Q: The target is a surface-anchored protein from Streptomyces, possibly just one domain of it: MRTRNRLLTVAGLAAATLATAGLNSSAFAATTLSSGHVDVLDADWDGSALSLHAHDEENDTEYDPADLTLAVPTAAKVTNPGYTFLGSGSQVWLLPDTEAEATAAGVLFPGVSTEHLTTGVFANNNVTFTLVSATRNGASTEDFSVYAGSGSRWFDSDTATGSFKSRTFAVATHNHANWAFEEAGTYQLTFRVSGTVGGVAKTATGTYTVVVSS

The starting minibinder is: QPRSAFNTNYSPAESERIVRRAIRRYHKARAEGASPQKIAVDRQVGIDKIENRNLTDEQRQRLREALAQ

Structure prediction before any mutation:
Amino acid sequence: MRTRNRLLTVAGLAAATLATAGLNSSAFAATTLSSGHVDVLDADWDGSALSLHAHDEENDTEYDPADLTLAVPTAAKVTNPGYTFLGSGSQVWLLPDTEAEATAAGVLFPGVSTEHLTTGVFANNNVTFTLVSATRNGASTEDFSVYAGSGSRWFDSDTATGSFKSRTFAVATHNHANWAFEEAGTYQLTFRVSGTVGGVAKTATGTYTVVVSS
Amino acid sequence: QPRSAFNTNYSPAESERIVRRAIRRYHKARAEGASPQKIAVDRQVGIDKIENRNLTDEQRQRLREALAQ
């Protein structure tokens, strides 16, 4: 269940647009991005509330995660680099931590951005991102991780340890790591951003759809 | 002139690109009639980047002018 744009939900009047809805289904309005620099996790602050978006750096466009599909094409498949958290398969799908590698492969260059946050607002001038859940084809998965080029994990969907679910970033930063998928399928990745403003906890969540092609 | 060490690892060219995105965000918020609070936040993000990022004096002056538009 992914859509929030139920044509028949809003007091039953959405049905009046059946012909238009057939061409412009709100559930199908999602934009698909498959290459270029995208800050997948993009924290935003409006003076009172946090929100979690995605920012397409190529077109300077911000998305609600619910309106976005990230595509990981077959071209993203690489020989498994052999870290134990990437499983024992011979290949994984990889969105690389450098723009040059991503461009050469024709895949997304993924980022984690706090560039829209400034100093003097959040306690300790940082926020924390948490991987809340990961599903593949509607079921809980352990097939997703984010790791630095040295093999150091940022996020790991493996539930066995509880480790590598949260990472703190300074505000006003732009950060890149490898995003890895061990199996093809449709993922729903739920992240939370949190911080403290004037002693008050602020949080926001976003669920990102990632389609990994065989 | 001392600058914040915060995010000073970018080259001047990379810094200008980042700052110009912040400036565009501010002007977009104004053009779209965002709340006064949102507009003020986006302006302050722009100011902080202009004053603290690794930029030449010439870049900083041009970016101040761009923000002030």

A: All structures and outcomes here are computed predictions, not measurements of binding.

Q: The first trial makes Tyr10Lys and Arg24Trp in the binder. Tyr10 grazes target Glu115 and His174, and Arg24, on helix 1, forms a salt bridge with target Asp60. What happens to complex formation?

A: It is predicted to be disfavoured, so the starting design remains the baseline. Lys10 finds no lasting contact, and Trp24 rests against Asp60 without pairing with its charge. The lost salt bridge may matter, but either mutation could be responsible.

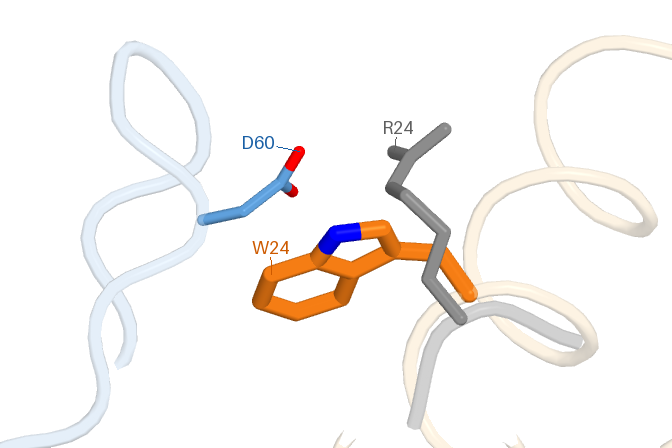
Arg24Trp beside target Asp60, with the old side chain gray, the new one orange and target residues blue. Only one of the repeated predictions is pictured each time, with dashes for its possible hydrogen bonds; a bond that most other predictions lack is treated as absent in the text.

Q: Next are Lys28Arg on helix 1 and Asp48Glu on helix 2. Lys28 has no steady contact, and Asp48 hydrogen-bonds to target Thr118. Tighter, looser or the same?

A: Tighter, by prediction, and this becomes the baseline. Arg28 forms a salt bridge with target Asp60. Glu48 lies against target Thr118 and Thr119, hydrogen-bonding to Thr119's side chain and backbone. Both mutations keep their charge while extending their reach, which probably helps.

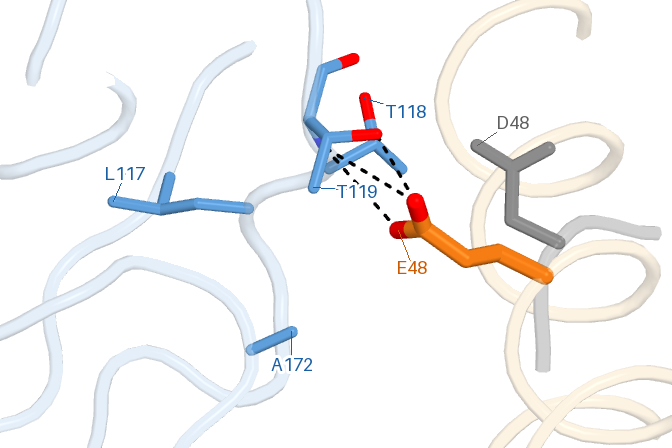
Asp48Glu with target Leu117, Thr118, Thr119 and Ala172.

Q: Arg21Gln and Arg24Leu replace helix 1 arginines that pair with target Glu57 and Asp60, respectively. Is affinity enhanced?

A: No, it is predicted to be comparable, and the baseline stays. Gln21 hydrogen-bonds to Glu57, while Leu24 loses contact. Binder Arg17 picks up a salt bridge with Glu57 and, together with Arg28, may compensate.

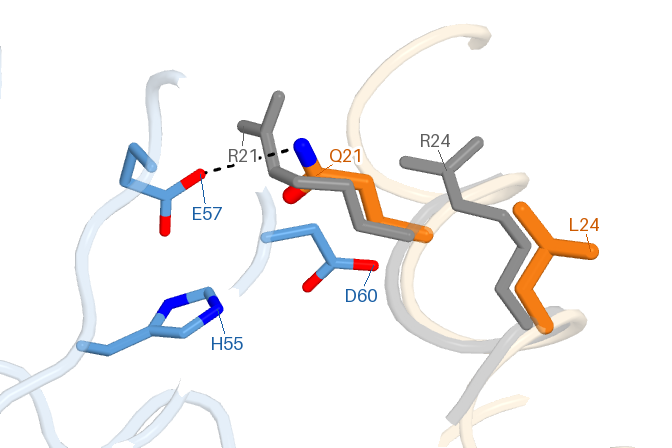
Arg21Gln and Arg24Leu with target His55, Glu57 and Asp60.

Q: How do Arg3Lys and Glu48Ile affect complex formation? Arg3, in the N-terminal loop, has no steady contact, and Glu48 hydrogen-bonds to target Thr119.

A: It is predicted to be strongly disfavoured, and both are dropped. The binder sits differently, with Lys3 against target His176 and Ile48 against target Glu115 and Ala172. Isoleucine's side chain cannot hydrogen-bond, so an anchor is probably lost.

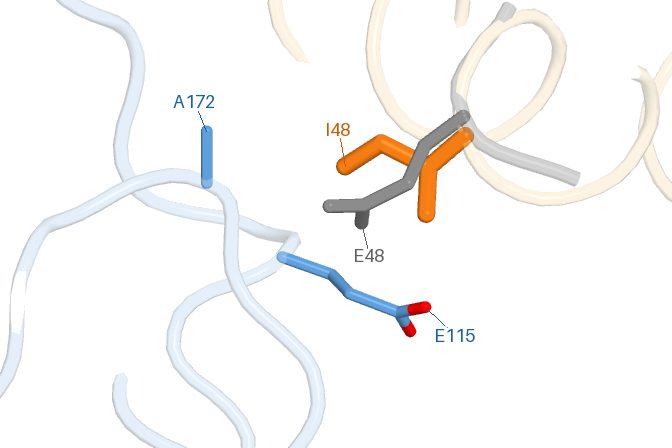
Glu48Ile with target Glu115 and Ala172, the old binder overlaid on the new pose.

Q: What is the verdict on Asn7Gln and Gln44Arg? Asn7, in the same loop, has no lasting contact, and Gln44, on helix 2, brushes target Thr118.

A: Binding is predicted to be tighter, and both enter the baseline. Gln7 meets target His174 and hydrogen-bonds to its backbone. Arg44 lies along Thr118 and hydrogen-bonds to the backbone of target Thr119. The longer side chains seem to reach backbone groups that the shorter ones miss.

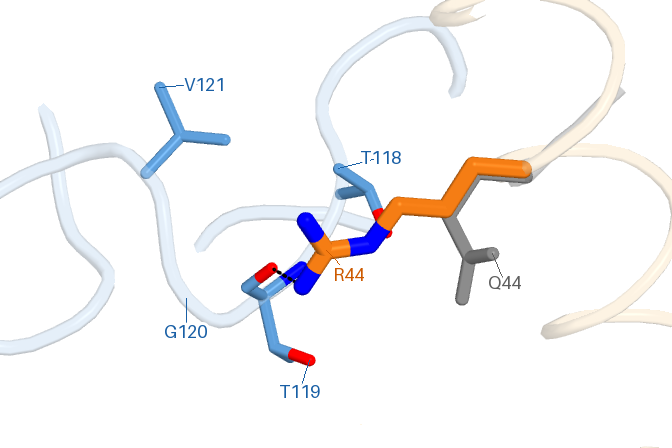
Gln44Arg with target Thr118, Thr119, Gly120 and Val121.

Q: Do Gln1Phe, Ile18Leu, Gln37Tyr and Arg53Gln enhance affinity? Gln1 rests on target Thr119, Ile18 grazes target Glu115, and Gln37 grazes target Asp46 and Gly47. Arg53, in a loop, pairs with Glu115 and hydrogen-bonds to target Ala172's backbone.

A: No, predicted affinity is greatly diminished, and none is kept. The binder cannot be placed reliably. Removing Arg53's charge is a plausible cause, though nothing isolates it.

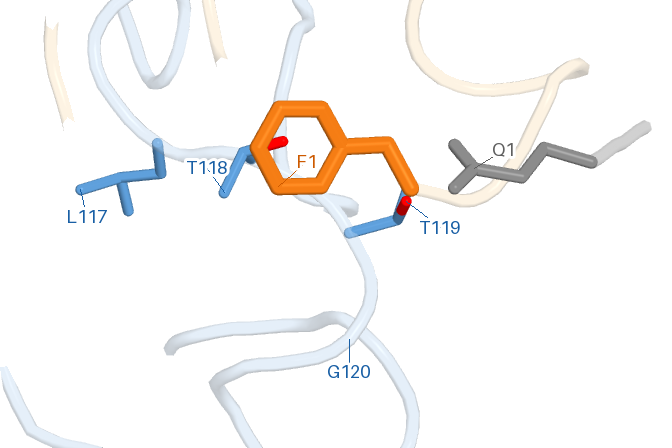
Gln1Phe overlaid on the earlier pose, with target Leu117, Thr118, Thr119 and Gly120.

Q: What do Glu32Arg and Gln37Leu do to the complex? Glu32, on helix 1, has no steady contact, and Gln37, on helix 2, skims target Asp46 and Gly47.

A: Its formation is predicted to be strongly disfavoured, so the baseline holds. Arg32 finds no partner, and Leu37 settles against Gly47. The pose shifts: binder Arg17 and Arg21 gain contacts, but binder Lys38, Glu48 and Lys49 lose bonds to target Asp46, Thr118 and Glu115, respectively. Helix 2's weakened hold may explain the result, though the trigger is unclear.

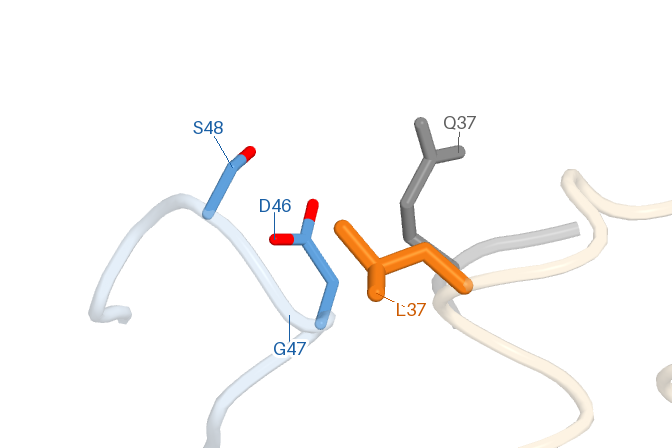
Gln37Leu with target Asp46, Gly47 and Ser48.

Q: Take Ala5Phe, Arg25Ile, Glu32Lys and Glu48Ser. Ala5 and Glu32 lack steady contacts. Arg25, on helix 1, bridges target Asp44 and Glu62 and leans on target His116, while Glu48 hydrogen-bonds to target Thr118 and Thr119. Tighter, looser or the same?

A: Much looser in the prediction, with no dependable placement, so all are discarded. Isoleucine cannot form Arg25's salt bridges, and serine is probably too short to replace Glu48.

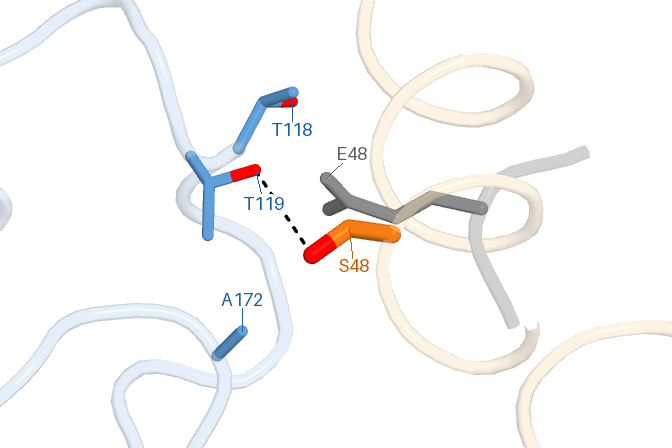
Glu48Ser with target Thr118, Thr119 and Ala172.

Q: Does affinity rise with Arg24Leu, Gln37His, Arg44Ala and Lys49Glu? Arg24 pairs with target Asp60, Gln37 grazes target Asp46 and Gly47, and Arg44 engages target Thr118 and Thr119. Lys49, on helix 2, binds target Glu115's side chain and backbone.

A: No, it is predicted to fall sharply, and the baseline stays. The binding mode is uncertain. Arg24Leu is tolerated in an earlier trial, so likelier causes are losing Arg44's reach and placing an acid beside Glu115.

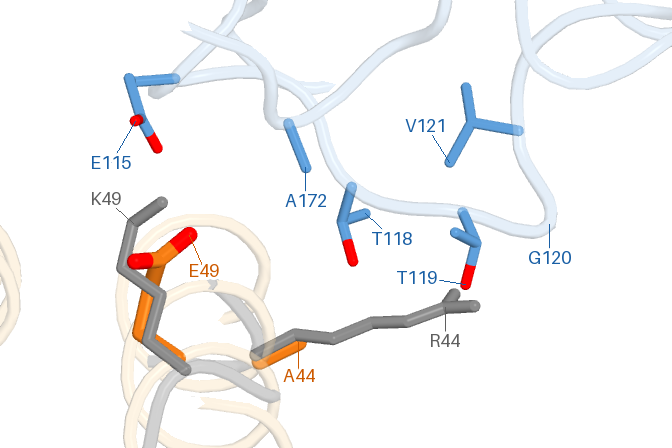
Lys49Glu and Arg44Ala overlaid on the earlier pose, with target Glu115, Thr118, Thr119 and Ala172.

Q: Arg44Glu and Glu48Tyr change both helix 2 residues that hydrogen-bond to target Thr119's backbone. How does the complex fare?

A: Its formation is predicted to be strongly disfavoured, with no clear pose, and neither is retained. Glutamate cannot donate hydrogen bonds as arginine does, and tyrosine may be too bulky for Glu48's place.

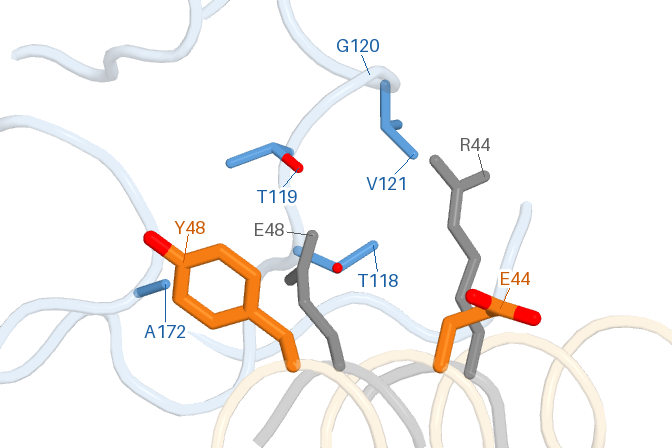
Glu48Tyr and Arg44Glu with target Thr118, Thr119, Gly120, Val121 and Ala172.

Q: Your verdict on Arg25Glu and Gln37Ser? Arg25 pairs with target Asp44 and Glu62, and Gln37 lightly touches target Asp46 and Gly47.

A: Far looser, as modelled, and the baseline is unchanged. No trustworthy pose emerges. Glu25 would put a negative charge between two acids, probably exchanging attraction for repulsion.

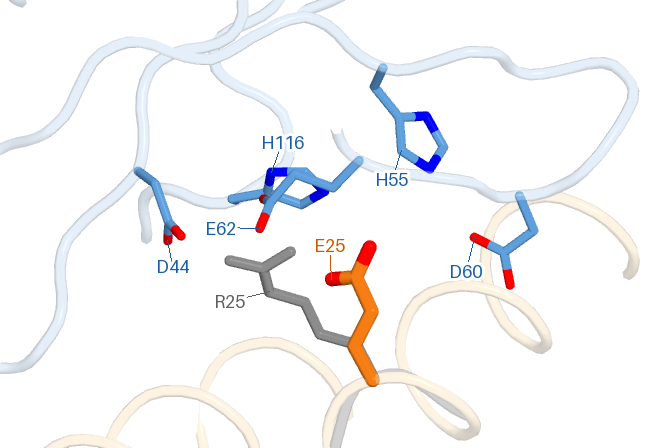
Arg25Glu overlaid on the earlier pose, with target Asp44, His55, Asp60, Glu62 and His116.

Q: Is affinity enhanced by Arg25His and Val45Arg? Arg25 holds those same two acids, and Val45, on helix 2, brushes target Glu115, His116 and Thr118.

A: No, predicted affinity drops steeply, the placement is unresolved, and both are dropped. Histidine is shorter than arginine and mostly neutral, so it probably cannot bridge the acids. Arg45 may also crowd the interface.

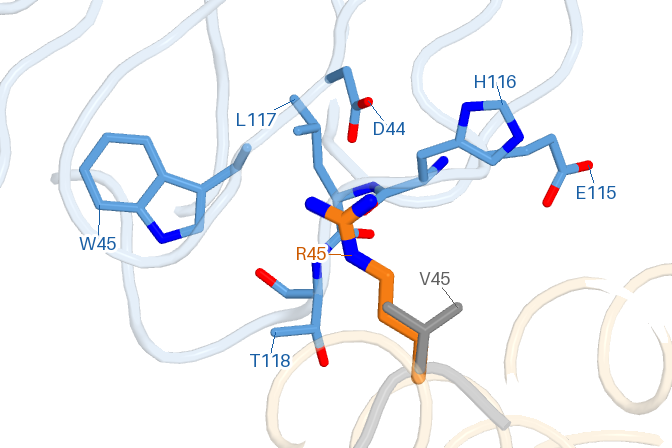
Val45Arg overlaid on the earlier pose, with target Asp44, Trp45, Glu115, His116 and Thr118.

Q: What about complex formation with Arg21Met and Arg24Gln? Arg21 contacts target Asp60 and binds target Glu57's side chain and backbone, while Arg24 pairs with Asp60.

A: It is predicted to be strongly disfavoured, without a reliable pose, so the baseline stands. Two positive charges leave an acidic patch, but that also happens with Arg21Gln and Arg24Leu at little cost. The contacts do not explain the difference.

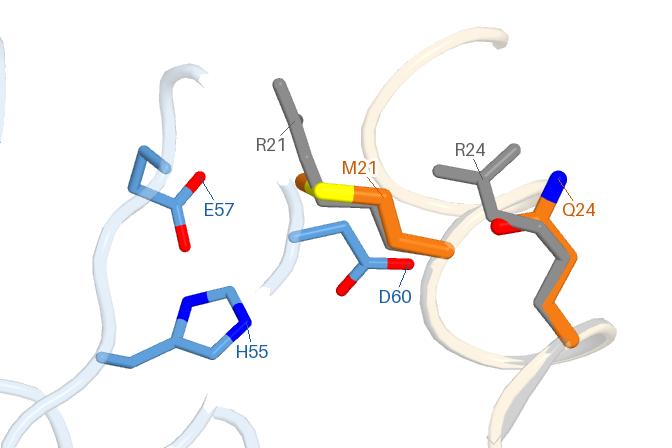
Arg21Met and Arg24Gln overlaid on the earlier pose, with target His55, Glu57 and Asp60.

Q: Now Arg3Pro, Ala5Pro, Tyr10Arg and Lys49His. Arg3 and Ala5 have no lasting contacts, Tyr10 grazes target His174, and Lys49 binds target Glu115's side chain and backbone. Tighter, looser or the same?

A: Tighter, by prediction, and all four join the baseline. The pose shifts. Pro3 skims target Ala170, Thr173 and Asn175, Pro5 rests on Ala170, and Arg10 hydrogen-bonds to His174's backbone. His49 loses the salt bridge but keeps the backbone bond to Glu115.

Elsewhere, binder Phe6 gains packing on target Thr119 and a backbone hydrogen bond with target Ala172. Binder Gln7 bonds to Asn175, while Glu48 releases target Thr118. The prolines may stiffen the loop in a useful shape, though no mutation can be credited alone.

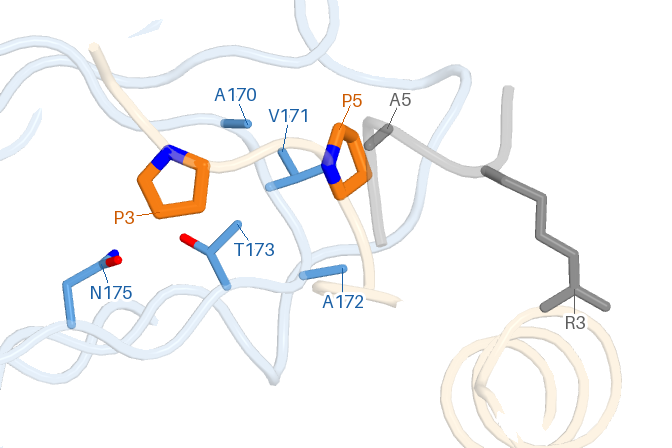
Arg3Pro and Ala5Pro with target Ala170, Ala172, Thr173 and Asn175, the old binder overlaid on the new pose.

Q: Do Pro2Arg and Arg28Phe enhance affinity? Pro2 grazes target Thr168, and Arg28 pairs with target Asp60.

A: No, it is predicted to be much diminished, and neither is kept. Neither new residue holds a contact. Losing the salt bridge, and perhaps some loop rigidity, seems to outweigh relief of a like-charge approach between binder Asp42 and target Asp44.

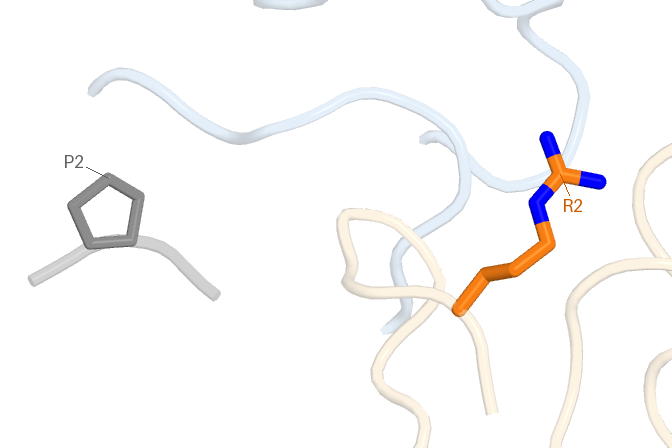
Pro2Arg, with the old binder overlaid on the new pose and no target residue close enough to draw.

Q: How do Ser4Glu and Arg21Met affect complex formation? Ser4 brushes target Ala170 and Thr173. Arg21 now lies against target His55 and pairs with target Glu57 and Glu115.

A: It is predicted to be favoured, making this the baseline. Glu4 only skims target Ala172 and Thr173. Met21 nestles against target His55, Glu57 and Asp60, while binder Arg17 takes over the Glu57 salt bridge and Arg25 adds packing on target Glu62. Binder Gln7, Arg10 and Glu48 each lose a contact.

Unlike the earlier Met21 trial, this one retains Arg24, which may let methionine pack while its neighbours supply the charge. The loop and pose also differ, so that remains an inference.

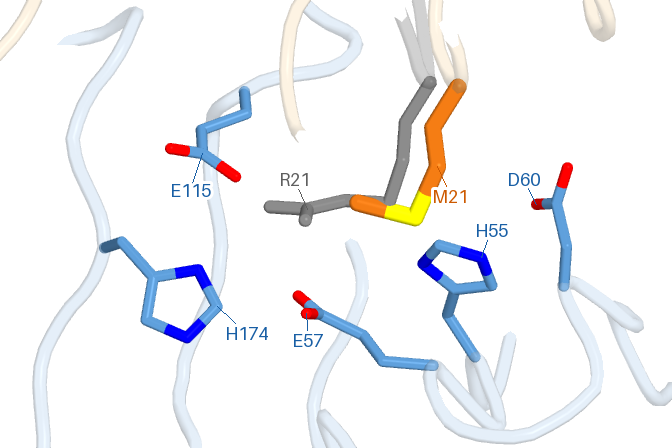
Arg21Met with target His55, Glu57, Asp60, Glu115 and His174.

Q: Which design is best overall?

A: This last baseline, which has a confidently modelled interface and is predicted to bind far better than the start: QPPEPFQTNRSPAESERIVRMAIRRYHRARAEGASPQKIAVDRRVGIEHIENRNLTDEQRQRLREALAQ

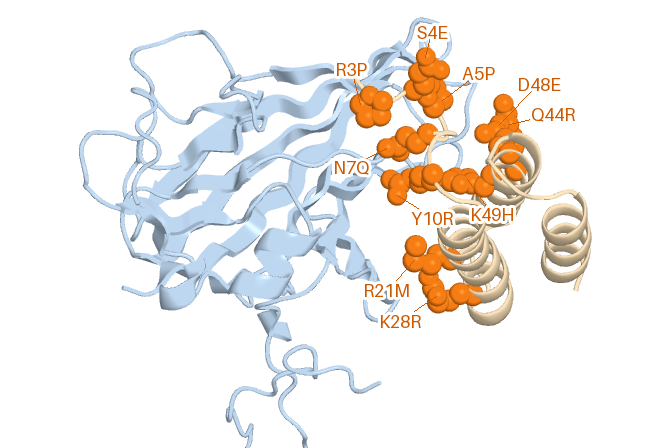
The final complex, with the target pale blue, the binder pale orange and side chains that differ from the start as orange spheres.

Q: What does this target want from a binder?

A: The predictions favour arginines on helix 1 facing its acids: Arg25 for target Asp44 and Glu62, Arg24 and Arg28 for target Asp60, and Arg17 for target Glu57. With those present, binder position 21 can hold methionine for packing.

On helix 2, they favour long polar side chains, Arg44 and Glu48, that hydrogen-bond to target Thr119. Binder Lys38 engages target Asp44 and Asp46, Val41 covers target Trp45, and Val45 fits against target His116 and Thr118. Target Glu115 suits a hydrogen-bond donor at binder position 49 and the charge of Arg53. In the N-terminal loop, Pro3, Pro5, Phe6 and Gln7 lie along the target from Ala170 to Asn175.

The predictions argue against replacing Arg25, putting isoleucine, serine or tyrosine at binder position 48, or placing acids at 25, 44 or 49. Every variant altering Gln37 also fares poorly, despite its slight contacts. All of these come in combination with other mutations, so their individual costs remain uncertain.